# Reshaping a minibinder's interface with a DUF2294 protein

The starting design is a helical minibinder of 81 residues that lays its second and third helices against a DUF2294 family protein from Chloroflexota.

Target sequence: MAQLQIVYLLRPGTQEQWRRLYQEVAESRREQFEESCRHMGITQVQVRLVQMLHSDLMLMTLHTREPQKTLQELASAERPFERWLRAQLQGLLGWNVQDVVTGLLDSQGDLIFTWSPKM

Starting design: SEEEYEREARELIRELEELVERVRKKHEKGRPISQSEYQQFYRYQLRAERLVGRVPKREFRKIERLLKEFSDIAREQMDRQ

Backbone model:
Amino acid sequence: MAQLQIVYLLRPGTQEQWRRLYQEVAESRREQFEESCRHMGITQVQVRLVQMLHSDLMLMTLHTREPQKTLQELASAERPFERWLRAQLQGLLGWNVQDVVTGLLDSQGDLIFTWSPKM
Amino acid sequence: SEEEYEREARELIRELEELVERVRKKHEKGRPISQSEYQQFYRYQLRAERLVGRVPKREFRKIERLLKEFSDIAREQMDRQ
Repeated sequence: MAQLQIVYLLRPGTQEQWRRLYQEVAESRREQFEESCRHMGITQVQVRLVQMLHSDLMLMTLHTREPQKTLQELASAERPFERWLRAQLQGLLGWNVQDVVTGLLDSQGDLIFTWSPKM
Repeated sequence: SEEEYEREARELIRELEELVERVRKKHEKGRPISQSEYQQFYRYQLRAERLVGRVPKREFRKIERLLKEFSDIAREQMDRQ
């Protein structure tokens, strides 16, 4: 099980808009959200609004069994729900999902060696 | 201990200076802050919070200025989209 973490700075005064967005996801759009997660291999999502010393941050954690599949699906998602959510996030943050996914892929690095104990 | 906190503060300042310079240069070239850089920013803020009241005010104000500089660049990028 892997965790993908996305961090963004909140615009001042948008905290309530963020709360309403994810309330809509959890309520009226719940089935579409759950279907999207299943397709992407996501097993849990946490969204936190975090107050820090000089900024407020959005912290999103995606739990997935298939992190590379999840990143690929996030980059290529064109279902109506995914387009709707992307539009909402861009309106709140000026955020582009492709840029986020590209950055996450770049931050993972190439695995050039691995070892596990036998057993 | 007081020596460990001050050592941690100096290390954090160096790391923040590197992050801010990298992000500033990217910004001048029209390139966005990356998710890796936002994650570093979050972790550096967590480290800064552990130092509140434990290091001299001069050092802590420098940490705050560097954190503010990052957030100012990030806000400027958000406003241009």

Along the binder's helix 2, Q35, Y38 and Q39 meet the target strand from Q5 to Y8, while Y42, Q45 and L46 gather around target M52. Helix 3 places E64 against target H54, R75 against target P12, and M78 against target L9 and R11.

All structures and binding effects described here are computed, not measured. Each mutant is made from and compared with the working design, the best one so far.

## Around the target's M52–S55 loop

Will F60Y with S71Y let the binder engage the target more strongly?

No, it is predicted to engage about as strongly, and neither substitution is kept. Binder S71, on helix 3, only grazes target L9, H54 and S55, whereas tyrosine rests against all three. Binder position 60 brushes target L53 with either ring. The added contact brings the pair no clear benefit.

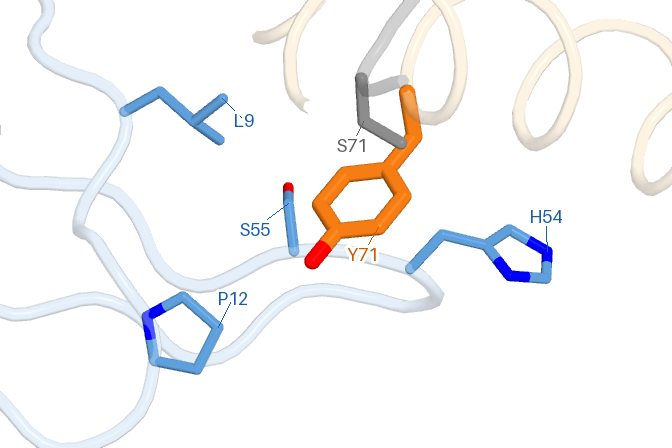
S71Y beside target L9, P12, H54 and S55, with the old side chain gray, the new one orange and the target's residues blue. Dashes in these pictures mark polar contacts in a single prediction; only those that persist from model to model count as bonds in the text.

Q39H with E64S would impair recognition of the target. True?

Not true; predicted recognition stays steady, and the working design stands. Histidine at binder position 39 reproduces glutamine's hydrogen bond to the target's Q5 backbone and its contact with target V7. Binder S64 hydrogen-bonds to target H54, where glutamate lies against it. These look like even exchanges between polar side chains.

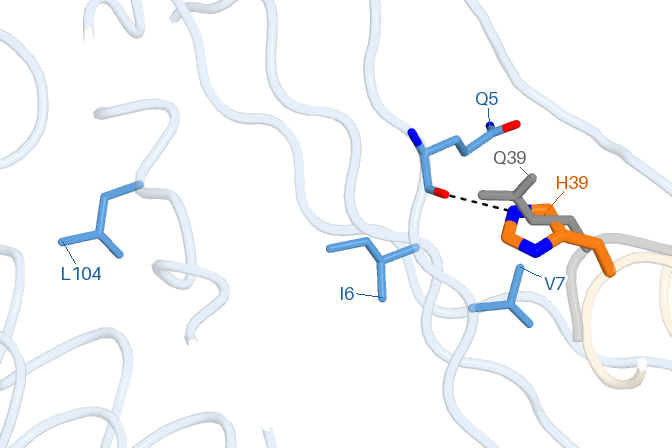
Q39H beside target Q5, I6, V7 and L104.

Does F41G with L46I disrupt the binder's association with the target?

Yes, predicted association is severely disrupted, and the mutant is dropped. In the working design, F41 leans on target S55 and L46 on target M52; the mutant cannot be placed reliably at all. Glycine removes an aromatic ring, and both new residues favor helices less than those they replace, so helix 2 may be unsettled.

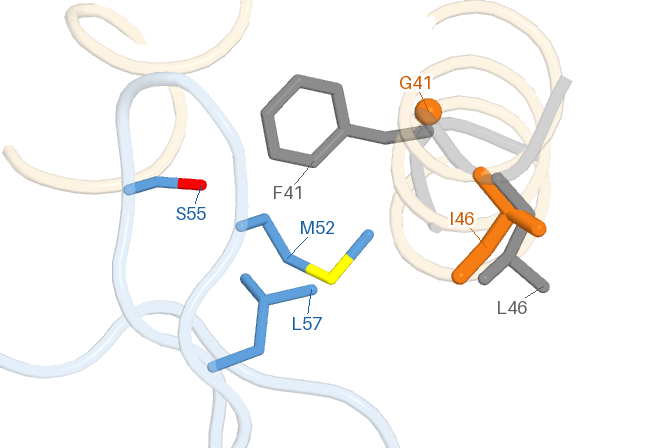
L46I and F41G, overlaid on the earlier design's pose, near target M52, S55 and L57.

## Helix 3 and the surface around target L9

Does I33V with R75Y improve binding to the target?

Yes, modelled binding improves, and this mutant becomes the working design. Binder R75 contacts target P12; tyrosine keeps that contact, adds target L9 and hydrogen-bonds to the target's L10 backbone. An aromatic ring plausibly suits this nonpolar leucine and proline surface. Binder position 33, in a loop, has no lasting target contact before or after, so R75Y is the likelier contributor, though it is not tested alone.

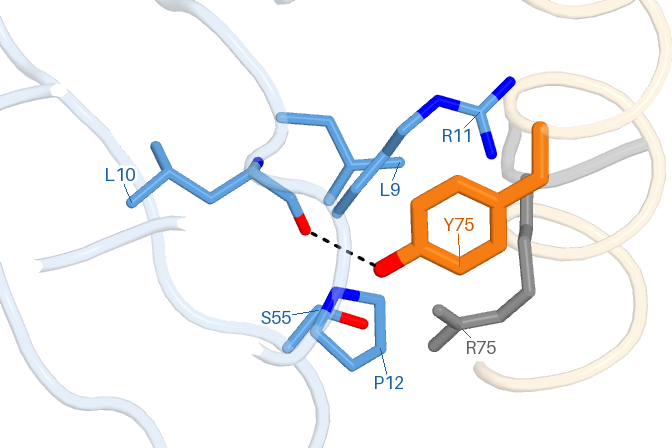
R75Y beside target L9, L10, R11, P12 and S55.

What consequence does S71L have for binding to the target?

Predicted binding becomes stronger, and leucine is carried forward. The binder gives up serine's hydrogen bond to target H54 for a side chain that nestles against target L9, H54 and S55. Nearby, binder E64 gains a hydrogen bond to target H54, while binder Q45 loses its bonds to that loop's backbone. This lone substitution earns the credit, probably by filling the space between the target's strand and loop.

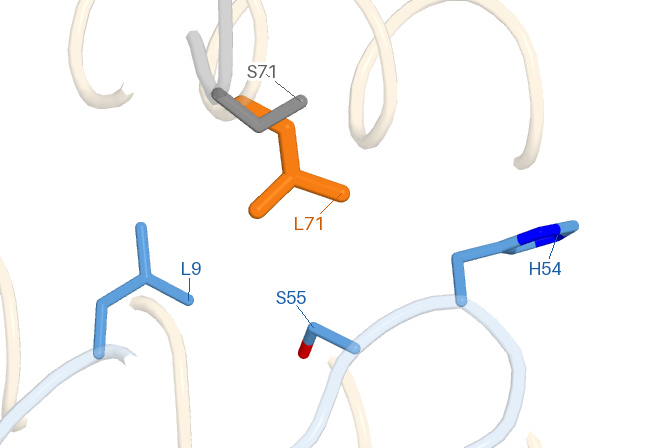
S71L beside target L9, H54 and S55.

## Where both helices meet the target's strand and loop

Will L46V with L71T let the binder engage the target more strongly?

No, about as strongly in the prediction, so both leucines stay. The shorter binder V46 nearly loses touch with target M52. Binder T71 still reaches target L9 and H54 and hydrogen-bonds to the histidine, while binder E64 lets go of it. Threonine's methyl and hydroxyl groups may offer another way to occupy this partly polar site.

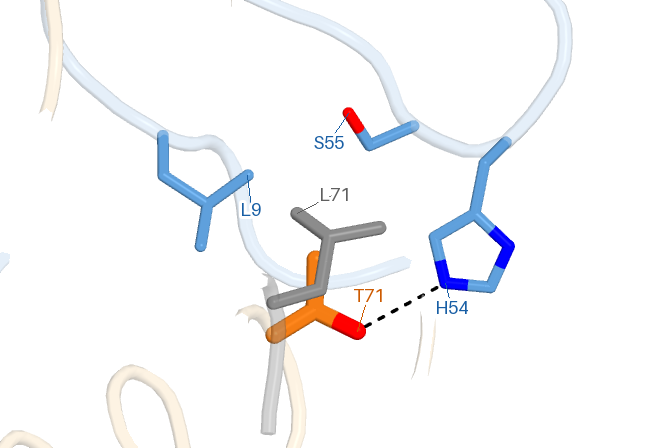
L71T beside target L9, H54 and S55.

Q45F with E49A would impair recognition of the target. True?

True, predicted recognition is badly impaired, and the pair is discarded. Binder Q45 lies against target M52 and hydrogen-bonds to target S55, while binder E49 bonds to the target's L53 backbone. Neither new side chain can form such bonds, and the mutant has no dependable bound position. This suggests that the target loop needs polar partners on helix 2.

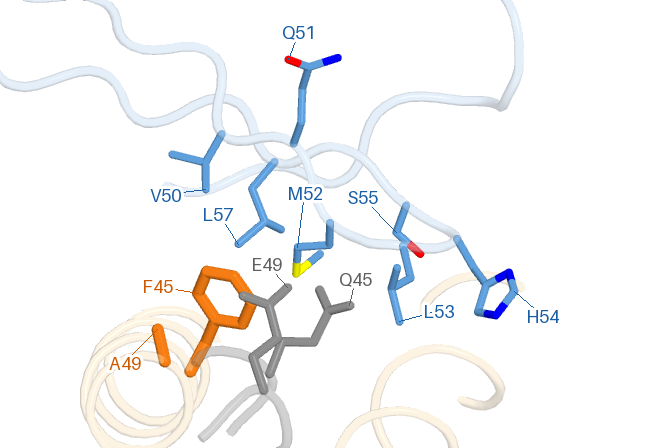
Q45F and E49A near target M52, L53, H54 and S55.

Does L71Y with M78W disrupt the binder's association with the target?

Yes, computed association is far weaker, and neither substitution is kept. Binder Y71 retains target L9 and S55 but loses H54. Binder W78 trades methionine's contact with target W95 for target Y8 and adds a hydrogen bond to the target's L93 backbone. Meanwhile, binder E49 and E64 lose their hydrogen bonds to target L53 and H54. Two bulky rings may shift how the binder sits, although their separate effects are unknown.

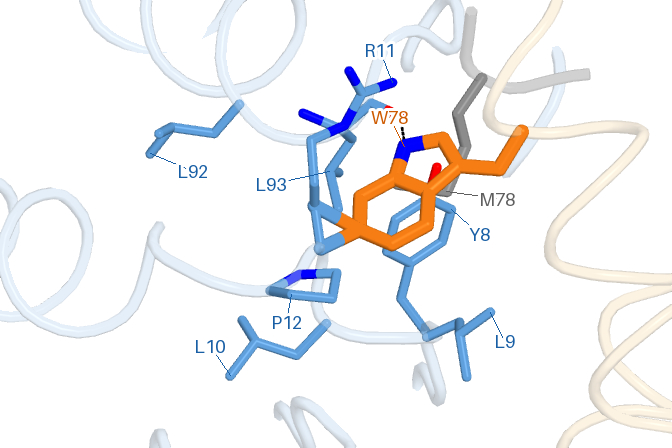
M78W beside target Y8, L9, R11 and L93.

Does Q45Y with Y75L improve binding to the target?

No, it makes predicted binding much worse, and the working design stands. The mutant replaces both the glutamine that bonds to target S55 and the ring that covers target L9 and P12. No trustworthy arrangement of the complex emerges, so the new contacts are unknown. Disturbing both helices at once may leave too little to hold the binder in place.

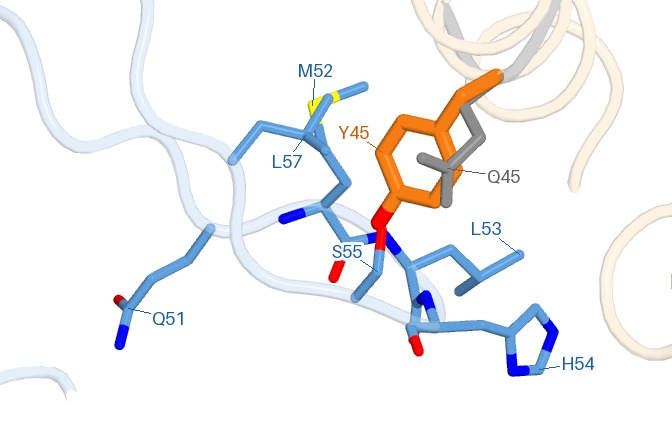
Q45Y, overlaid on the earlier design's pose, near target M52, H54, S55 and L57.

What consequence does E49G with L67E have for binding?

Binding is predicted to weaken, so the pair is set aside. Binder E49 rests on target L53 and hydrogen-bonds to its backbone, whereas glycine makes no persistent contact. Binder position 67 only skims target H54 as either leucine or glutamate. The lost hold on target L53 is a plausible cause, though glycine could also loosen helix 2 and the new charge may contribute.

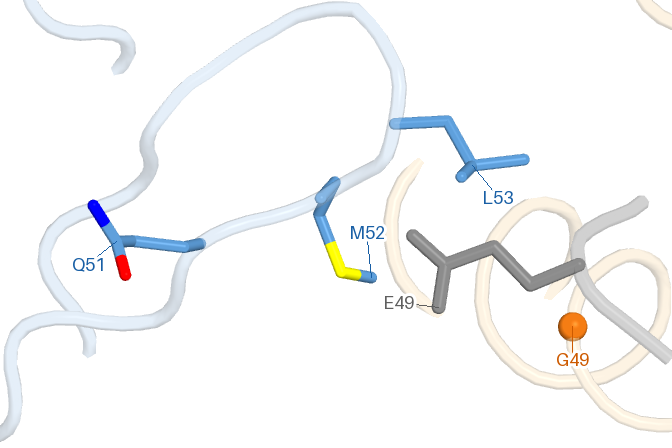
E49G beside target Q51, M52 and L53.

Will F60L with Y75R let the binder engage the target more strongly?

No, it is expected to engage far less strongly, and the mutant is dropped. Back at binder position 75, arginine bonds to the target's H54 backbone instead of covering target L9 and P12. Binder L60 loses phenylalanine's faint contact with target L53. The result supports the case for tyrosine at position 75, again without isolating it.

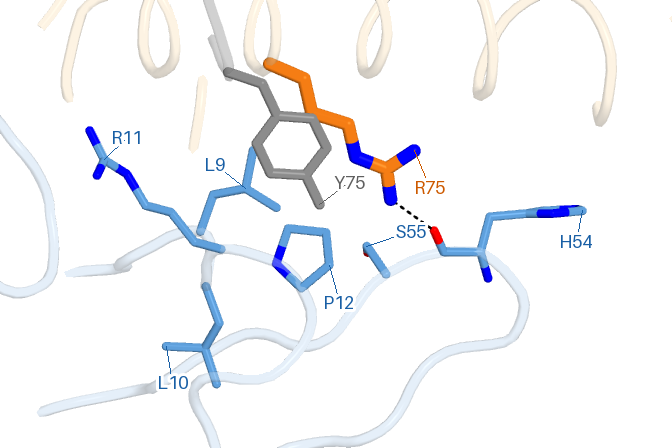
Y75R near target L9, P12, H54 and S55.

## The rim near target L53 and S107

S36E with F60M would impair recognition of the target. True?

True, modelled recognition is impaired, and neither substitution is retained. Binder S36, on helix 2, lightly touches target S107, as binder F60 does target L53; neither replacement keeps a steady contact. Binder E64 also loses its hydrogen bond to target H54. These small changes do not clearly explain the decline.

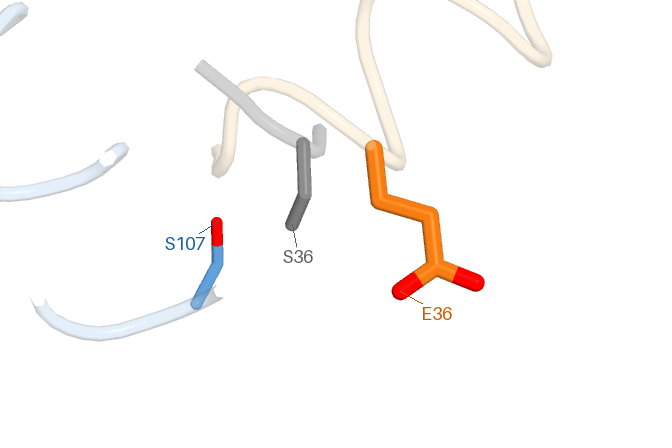
S36E beside target S107.

Does F60W disrupt the binder's association with the target?

No, predicted association is essentially unaffected, and the working design keeps F60. The larger tryptophan settles against target L53, which phenylalanine hardly reaches, and binder L67 comes into contact with target H54. Extra nonpolar contact at this edge apparently adds little.

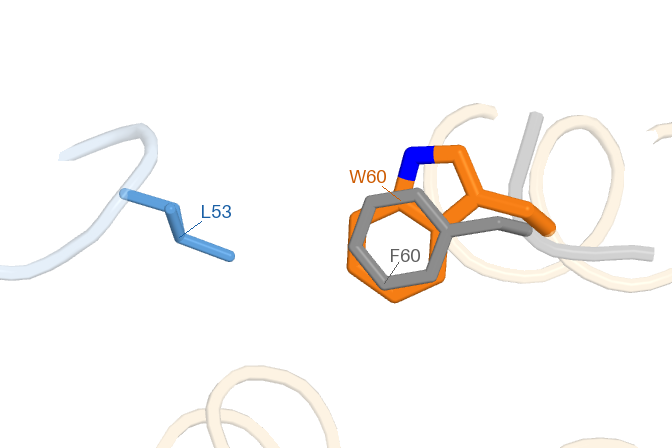
F60W beside target L53.

## The partners of target R11, H54 and S55

Does L71A with D79A improve binding to the target?

No, computed binding is much worse, and the pair is discarded. Binder A71 scarcely reaches target L9 and gives up leucine's contacts with target H54 and S55. Farther along helix 3, A79 cannot make aspartate's salt bridge to target R11. The mutant sheds both a space-filling side chain and a charge pair, and either loss could matter.

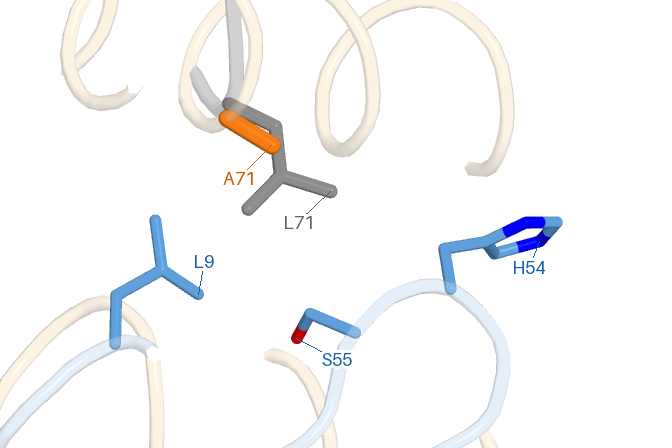
L71A beside target L9, H54 and S55.

What consequence does L46F with L71K have for binding?

Predicted binding becomes weaker, so both leucines remain. Binder F46 contacts target M52, as leucine does. Binder K71 keeps target L9 and bonds to the target's H54 backbone, but no longer lies snugly against target H54 and S55. A flexible, charged side chain may fill this space poorly, though the added bulk at binder position 46 could share the blame.

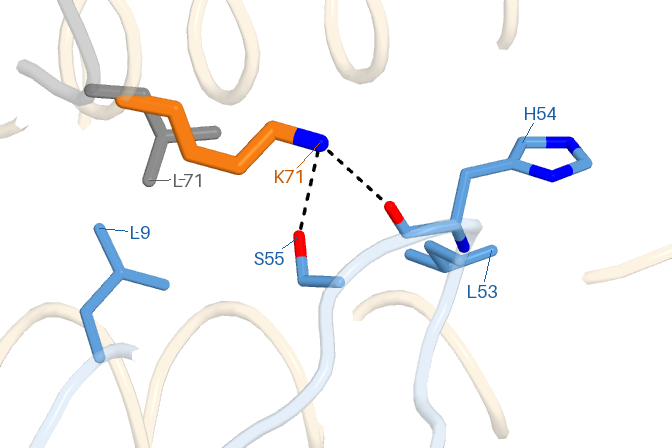
L71K beside target L9, L53, H54 and S55.

Will Q45M with Q77F let the binder engage the target more strongly?

No, it is predicted to engage less strongly, and the working design stands. Binder M45 preserves the contact with target M52 but lacks the amide that bonds to target S55. Binder position 77 makes no stable target contact as glutamine or phenylalanine. Since methionine is close to glutamine in size, the missing hydrogen bond is a reasonable suspect, consistent with the mutants carrying Q45F and Q45Y.

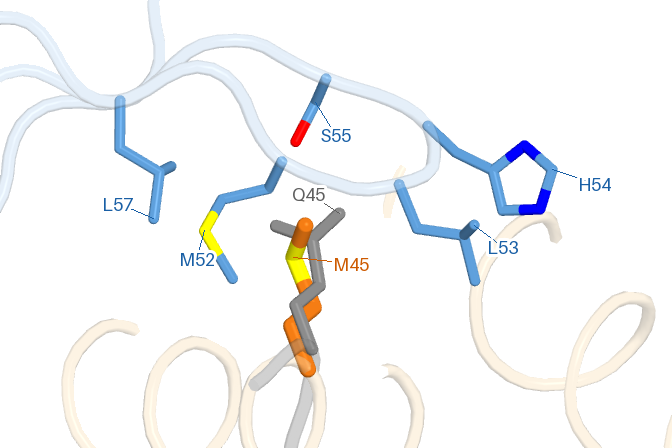
Q45M beside target M52, H54, S55 and L57.

## The target's W95–D99 stretch and the neighboring strand

A74L with Q77R would impair recognition of the target. True?

Not true; predicted recognition improves, and both substitutions enter the working design. Binder L74 presses on target L9, which alanine only brushes, and its backbone bonds to target N96. Unlike the glutamine it replaces, binder R77 engages the target, with a salt bridge to D99, a hydrogen bond to N96 and a backbone-to-backbone bond with W95.

Binder P32 also gains contact with target Q98, and binder V33 and Q35 form hydrogen bonds with target D99, although binder Y38 and Q39 lose contact with target L9 and V7, respectively. Nonpolar bulk and a complementary charge appear to extend the interface together.

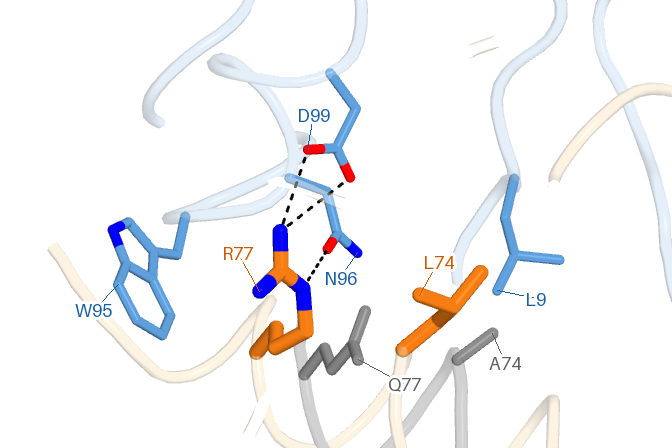
Q77R and A74L beside target L9, W95, N96 and D99.

Does V52L with L74A disrupt the binder's association with the target?

Yes, modelled association weakens, and the mutant is dropped. Binder A74 falls back to a glancing contact with target L9 and loses the bond to target N96, while binder L52 loses valine's faint touch on target L53. The links from binder P32, V33 and Q35 to target Q98 and D99 vanish even though R77 remains. This suggests that L74 helps seat the binder there, with V52L a possible complication.

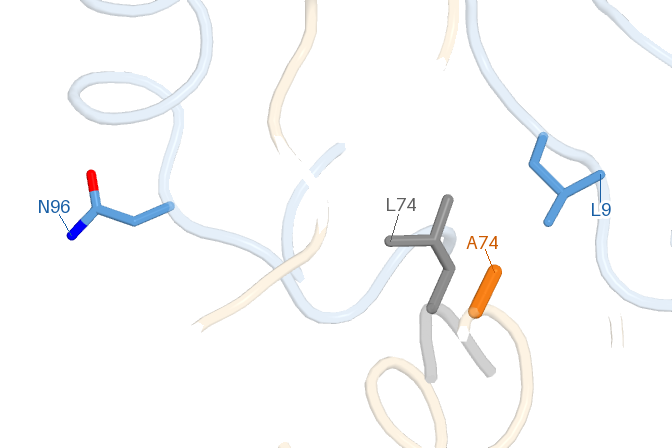
L74A beside target L9 and N96.

Does Q35N with Q39Y improve binding to the target?

No, it makes predicted binding worse, and both glutamines stay. Binder Q35 links the backbones of target V7 and D99, whereas the shorter asparagine bonds to those of target Q5 and V7. Binder Y39 lies against target Q5 and V7 but forfeits glutamine's hydrogen bond to the Q5 backbone. Glutamine's reach and amide group may be what suit these exposed backbone sites.

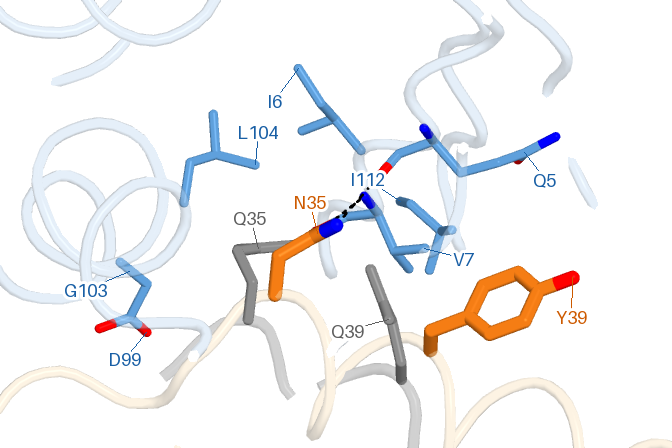
Q35N and Q39Y near target Q5, I6, V7, D99, G103 and L104.

## The whole interface

The best design overall carries I33V, S71L, A74L, R75Y and Q77R. It is predicted to bind far better than the starting design, and its interface is modelled with confidence.

Final design: SEEEYEREARELIRELEELVERVRKKHEKGRPVSQSEYQQFYRYQLRAERLVGRVPKREFRKIERLLKEFLDILYERMDRQ

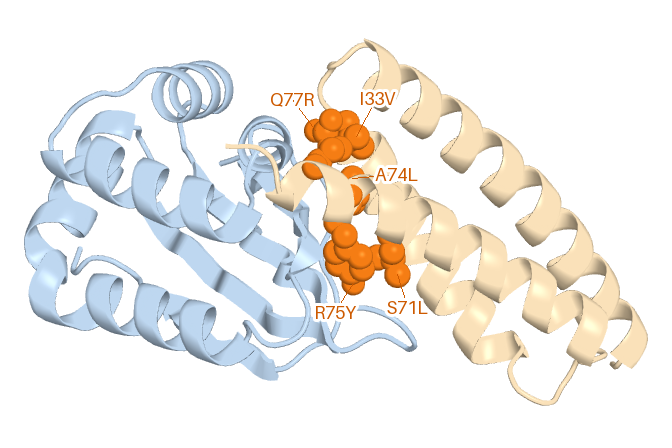
The whole final complex, with the target pale blue, the binder pale orange and the side chains that differ from the start as orange spheres.

What does this target want from a binder?

On the binder's helix 3, the predictions favor nonpolar cover for target L9 and its neighbors: leucines at 71 and 74, tyrosine at 75 reaching target P12, and the original methionine at 78. Position 71 seems to prefer a medium-sized, uncharged side chain, with threonine tolerated alongside L46V. Complementary charges border this patch, pairing binder R77 with target D99 and binder D79 with target R11. Of the retained substitutions, only S71L is tested alone, so the other preferences are inferred from pairs.

On helix 2, the predictions favor polar side chains long enough to reach their hydrogen-bond partners: Q35 and Q39 for the target backbone at Q5, V7 and D99, Q45 for target S55, and E49 for the target's L53 backbone. Binder Y38 and Y42 supply aromatic contacts but are never varied.

The predictions argue against glycine in helix 2, nonpolar or aromatic replacements for binder Q45, alanine at binder positions 71, 74 or 79, positive charge at 71 or 75, and large rings at 71 and 78 together. At the rim, enlarging binder F60 brings no predicted gain, while both mutants that remove its ring fare worse.